User: The target is Alba, a DNA/RNA-binding protein from Nitrososphaerota, and the starting design is a 72-residue minibinder.

Target: MILELNLSQKHLQSKETKSSKSPEERDVIFVGTKPIMTYVSATLTQLSTRPTVTIKARGKRITQAVDVSQMIVKRMDSVGYVISDVRISSDSLTSQDGKQRNVSTMEIDISKE

Starting design: NEESERRKREERIIIIISFLLEMFRSMSGEEREEFIRVLVEQVKENEGDEEARRLVLLLIPLMLEMMEAEDD

How does the design sit?

Reply: All structures and outcomes here are computed, not measured. The binder's first helix lays I15, I16 and F19 on a hydrophobic patch around target L44, M76 and V79. Its second helix sets F35 against target M37 and S41, while Q42 hydrogen-bonds to target S41 and T45. The third helix reaches target T49. This design is the baseline until a variant scores above it and takes its place.

User: What does F35A do?

Reply: Binder F35 rests its ring on target M37 and S41. With alanine, predicted binding is greatly reduced. No reliable pose emerges, probably because a methyl group cannot fill the space the ring leaves.

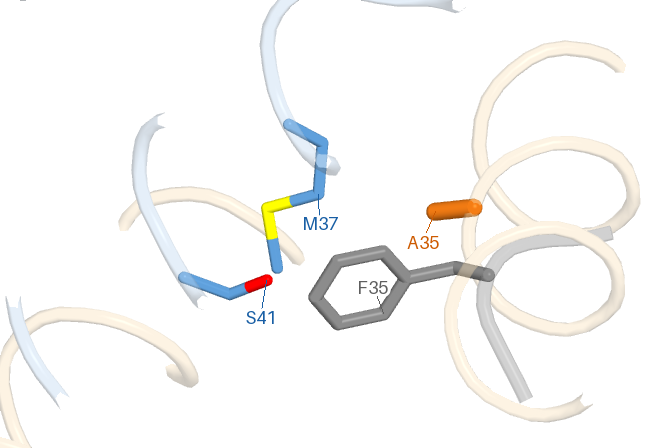
F35A beside target M37 and S41, with the old side chain gray, the new one orange and target residues blue. The close-ups each come from a single predicted structure, whose polar contacts are dashed; only those that persist from model to model count as bonds in the text.

User: And Q42I?

Reply: Besides its hydrogen bonds to target S41 and T45, binder Q42 touches target A42. The predicted effect is strongly negative. The binder cannot be placed with confidence, plausibly because isoleucine offers those hydroxyls no polar partner.

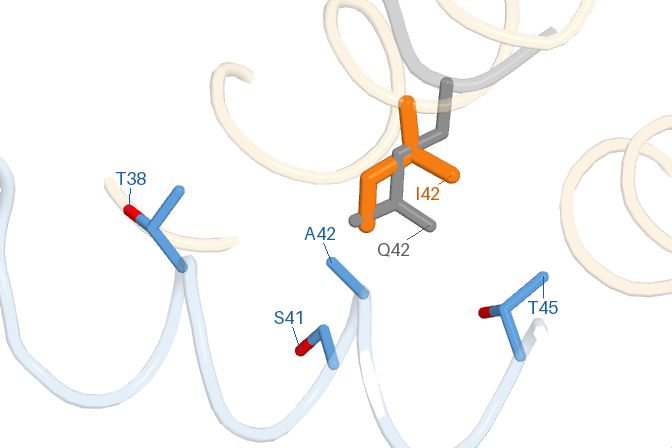
Q42I with target T38, S41, A42 and T45.

User: What about L20M+S26E?

Reply: In the binder's first helix, L20 touches target S41, and S26 has no consistent partner. Predicted binding is improved, so this becomes the baseline. The pose shifts: M20 reaches target S41 and L44, and E26 forms a salt bridge with target R75. Binder I16 and M23 gain target L47 and V40 respectively, while binder R12 leaves target V79 and the like-charged K112. Packing and charge pairing may both help, but neither substitution can be credited alone.

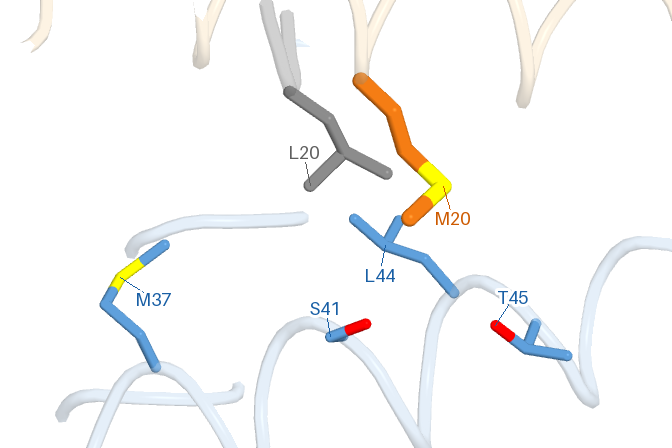
L20M with target M37, S41, L44 and T45.

User: How does F35R+Q42K fare?

Reply: Binder F35 covers target M37 and S41, and binder Q42 bonds to target S41 and T45. The pair scores far below the baseline. It yields no dependable pose. Long cationic side chains probably suit this uncharged stretch poorly, though their separate effects are unknown.

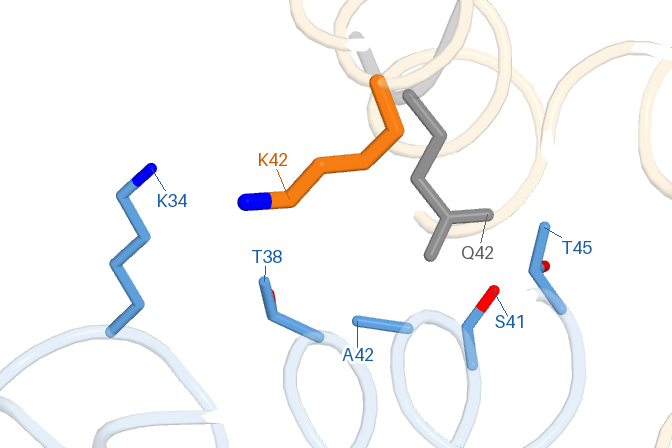
Q42K, overlaid on the earlier design's pose, with target K34, T38, S41, A42 and T45.

User: What happens with E45K?

Reply: E45, in the binder's second helix, forms a salt bridge with target K34. Reversing the charge sharply reduces predicted binding. K45 finds no lasting partner, and repulsion from K34 is a likely cause. New salt bridges from binder E41 to target K34 and binder E22 to target R75 do not compensate.

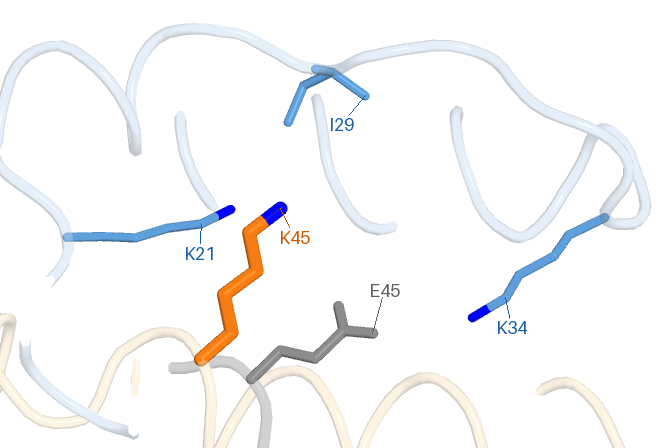
E45K with target K21, I29 and K34.

User: And A52L?

Reply: A52, in the binder's third helix, grazes target T45, Q46 and T49. Leucine underperforms badly in silico. There is no trustworthy pose to inspect, but the gap may be too narrow for a larger side chain.

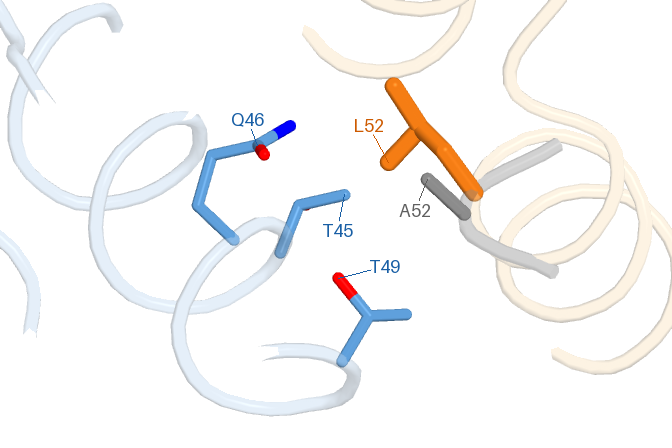
A52L, overlaid on the earlier design's pose, with target T45, Q46 and T49.

User: What comes of I15H+F35L?

Reply: Binder I15 leans on target V79, and binder F35 on target M37 and S41. The predicted effect is strongly negative. H15 still meets V79, but L35 only brushes the ring's former partners, and binder I16 loses target L47. A need for bulk at position 35 would also fit the alanine result, although the more polar histidine may share the blame.

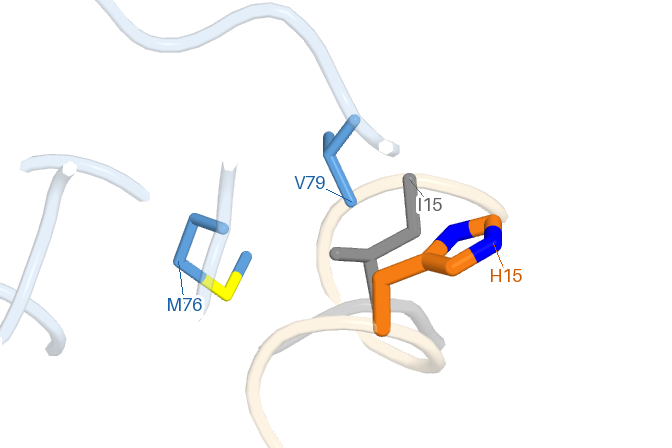
I15H with target M76 and V79, the old binder overlaid on the new pose.

User: How about I16V+E47A?

Reply: Binder I16 nestles among target L44, L47, S48 and M76, while E47, in a binder loop, has no regular contact. This round scores below the baseline. V16 keeps the other partners but loses M76, and A47 remains unengaged. The shorter reach of valine is the likelier cause, though it is not tested alone.

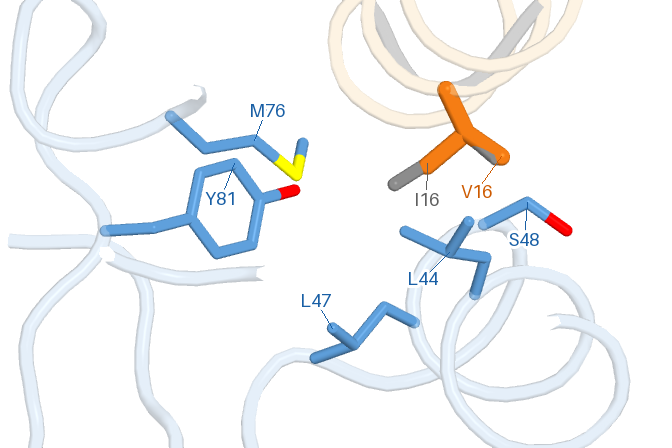
I16V with target L44, L47, S48, M76 and Y81, the old binder overlaid on the new pose.

User: What does Q42L give?

Reply: Binder Q42 presents its amide to the hydroxyls of target S41 and T45. Predicted binding is greatly reduced. L42 lies against target A42 and T45 without hydrogen bonds, and binder E45 loses its bridge to target K34. Together with Q42I, this suggests that hydrophobic contact cannot replace the amide.

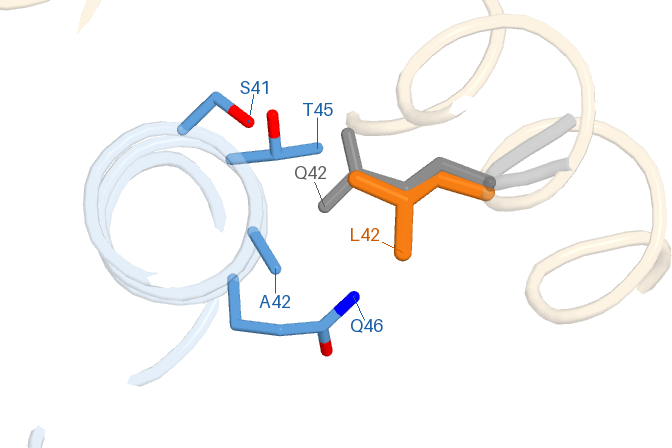
Q42L with target S41, A42, T45 and Q46, the old binder overlaid on the new pose.

User: And L55F?

Reply: L55, in the binder's third helix, only just reaches target T45 and S48. Phenylalanine outperforms it in silico and is carried forward. The ring settles against both residues, probably filling space that leucine leaves open. Binder I16 also gains target Y81, and binder D49 forms a salt bridge with target R26.

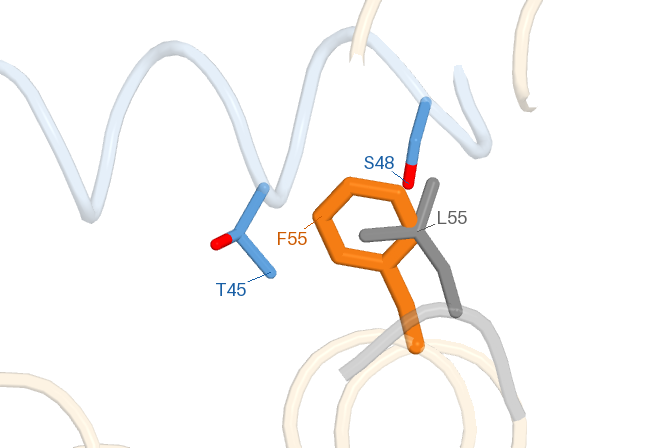
L55F with target T45 and S48.

User: What about E50R?

Reply: Binder E50, also in the third helix, makes no sustained contact. Predicted binding is essentially unchanged, and the baseline stays. Arginine finds no partner either, which may explain the tolerance. The bridge from binder D49 to target R26 disappears at no evident cost.

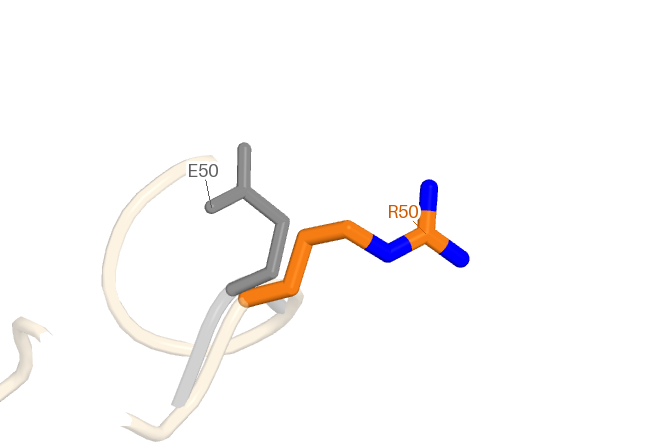
E50R, the old binder overlaid on the new pose, with no target residue near enough to draw.

User: How does V38M do?

Reply: V38, in the binder's second helix, sits against target T38. The predicted effect is negative. Methionine adds target M37, while binder D49 loses its bridge to target R26. Since that loss is tolerated with E50R, the contacts do not explain the decline.

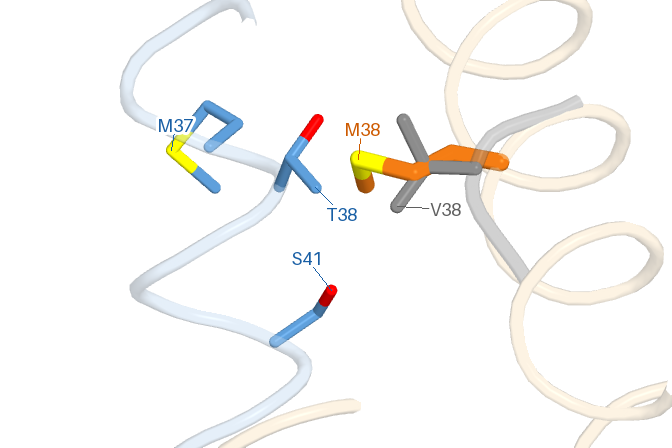
V38M with target M37, T38 and S41.

User: And F19D+M20L?

Reply: Binder F19 lies across target L44, R75 and M76, and binder M20 touches target S41 and L44. The variant scores far below the baseline, with no convincing pose. Leucine at position 20 is compatible with the starting pose, so suspicion falls mainly on aspartate, which swaps a ring for a charge in a largely hydrophobic patch. The round does not isolate it, however.

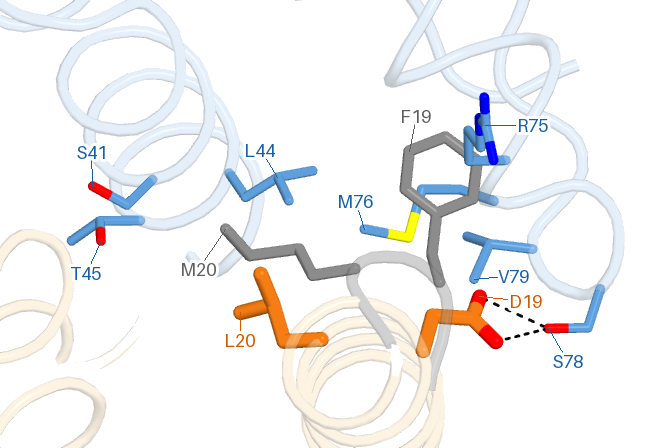
F19D+M20L with target S41, L44, T45, R75, M76, S78 and V79.

User: What happens with V38I?

Reply: Binder V38 still has target T38 as its partner. The predicted effect is positive, and isoleucine joins the baseline. It touches target M37 as well as T38, and binder D49 loses its bridge to target R26. Methionine makes these same changes, so the difference may lie in shape: isoleucine extends valine while keeping its branching, whereas methionine is more flexible.

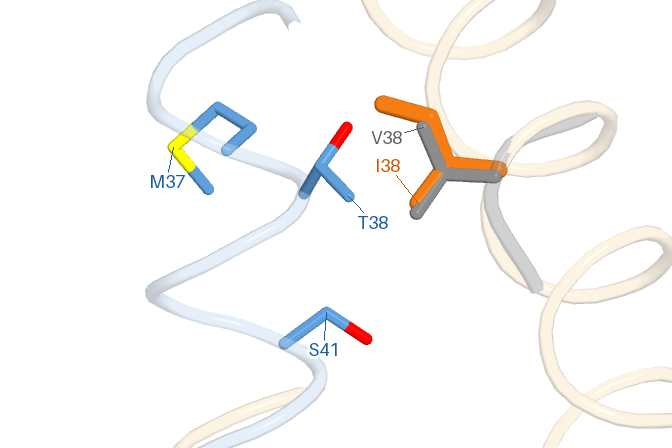
V38I with target M37, T38 and S41.

User: What does E34V do?

Reply: E34, in the binder's second helix, skims target P35. Valine scores about level with the baseline and is not kept. It has no persistent contact, suggesting that the touch on P35 contributes little.

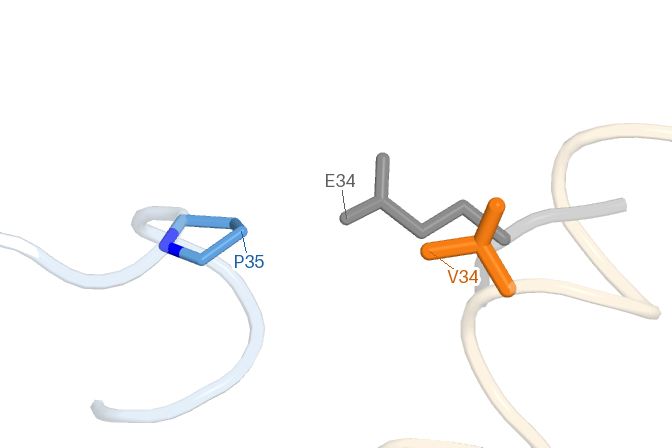
E34V with target P35.

User: How about N1E+L39N?

Reply: Binder N1 is free of the target, and L39, in the second helix, lightly touches target S41. Predicted binding is about unchanged, so neither is retained. E1 stays free, and N39 hydrogen-bonds to S41. Binder N46 gains a bond to target Q46, but binder Q42 loses its bond to target T45, so gains and losses may cancel.

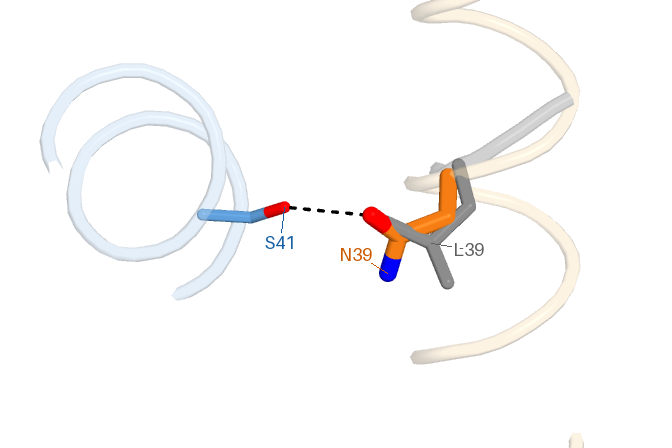
L39N with target S41.

User: And E34D?

Reply: Binder E34 makes only glancing contact with target P35. The predicted effect is neutral, leaving the baseline in place. Aspartate has no stable partner, and a new bridge from binder E22 to target R75 brings no clear gain. As with valine, the position appears peripheral.

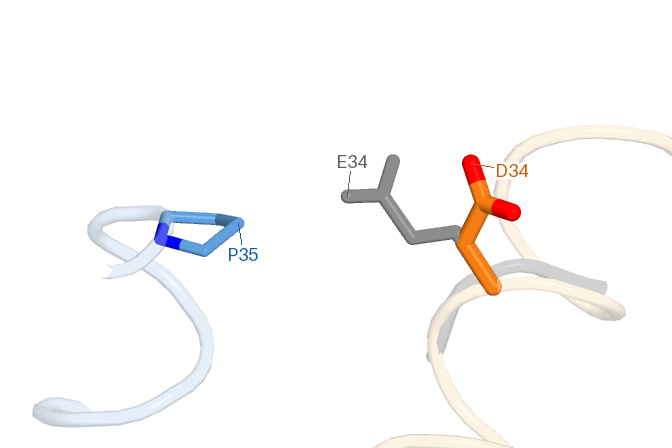
E34D with target P35.

User: What comes of M20I?

Reply: Binder M20 spans target S41 and L44. Isoleucine underperforms in silico. It keeps L44 but loses S41, so the longer, unbranched methionine seems better able to reach both.

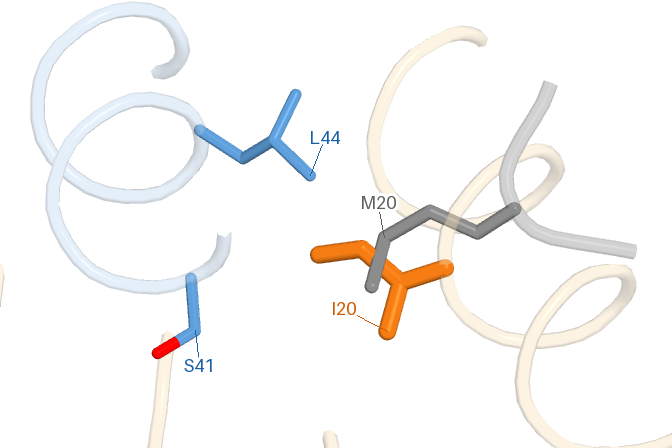
M20I with target S41 and L44.

User: What about V56I?

Reply: V56, in the binder's third helix, rests on target T45. The variant scores roughly the same as the baseline and is not adopted. Isoleucine meets the same residue, so its extra carbon apparently adds little. Binder Q42 exchanges its hydrogen bond to target T45 for one to the backbone of target T38.

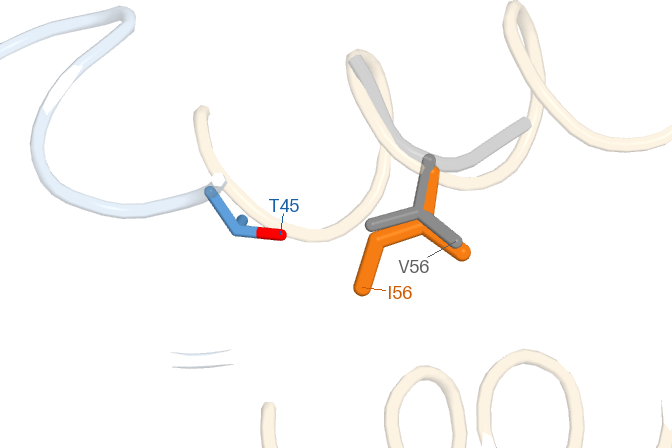
V56I with target T45.

User: Which design is best overall?

Reply: The one carrying L20M+S26E+V38I+L55F. It scores far above the start, and its interface is predicted with confidence.

Final design: NEESERRKREERIIIIISFMLEMFREMSGEEREEFIRILVEQVKENEGDEEARRFVLLLIPLMLEMMEAEDD

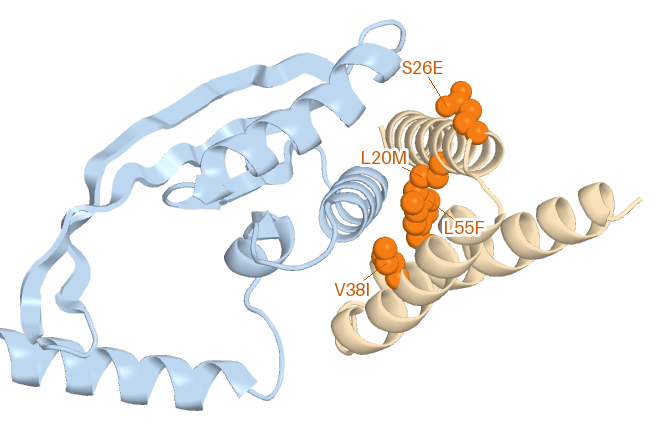
The final complex, with the target pale blue, the binder pale orange and side chains that differ from the start as orange spheres.

User: What does this target want from a binder?

Reply: The predictions favor close hydrophobic packing along the target helix that runs through M37 and S48, and on nearby M76. On the binder, that means isoleucine at 16, methionine at 20 and phenylalanine at 19, 35 and 55, although the evidence for 16 and 19 comes from paired substitutions. At binder position 38, isoleucine is preferred over valine, and valine over methionine.

They also favor matched polar partners: glutamine at 42 for target S41 and T45, glutamate at 45 for target K34, and possibly glutamate at 26 for target R75. Binder positions 34, 50 and 56 tolerate the substitutions tried.

The changes to avoid, by these predictions, are shrinking or charging the binder's hydrophobic anchors, making position 42 hydrophobic, reversing the charge at 45, and crowding position 52, where the small alanine is preferred to leucine.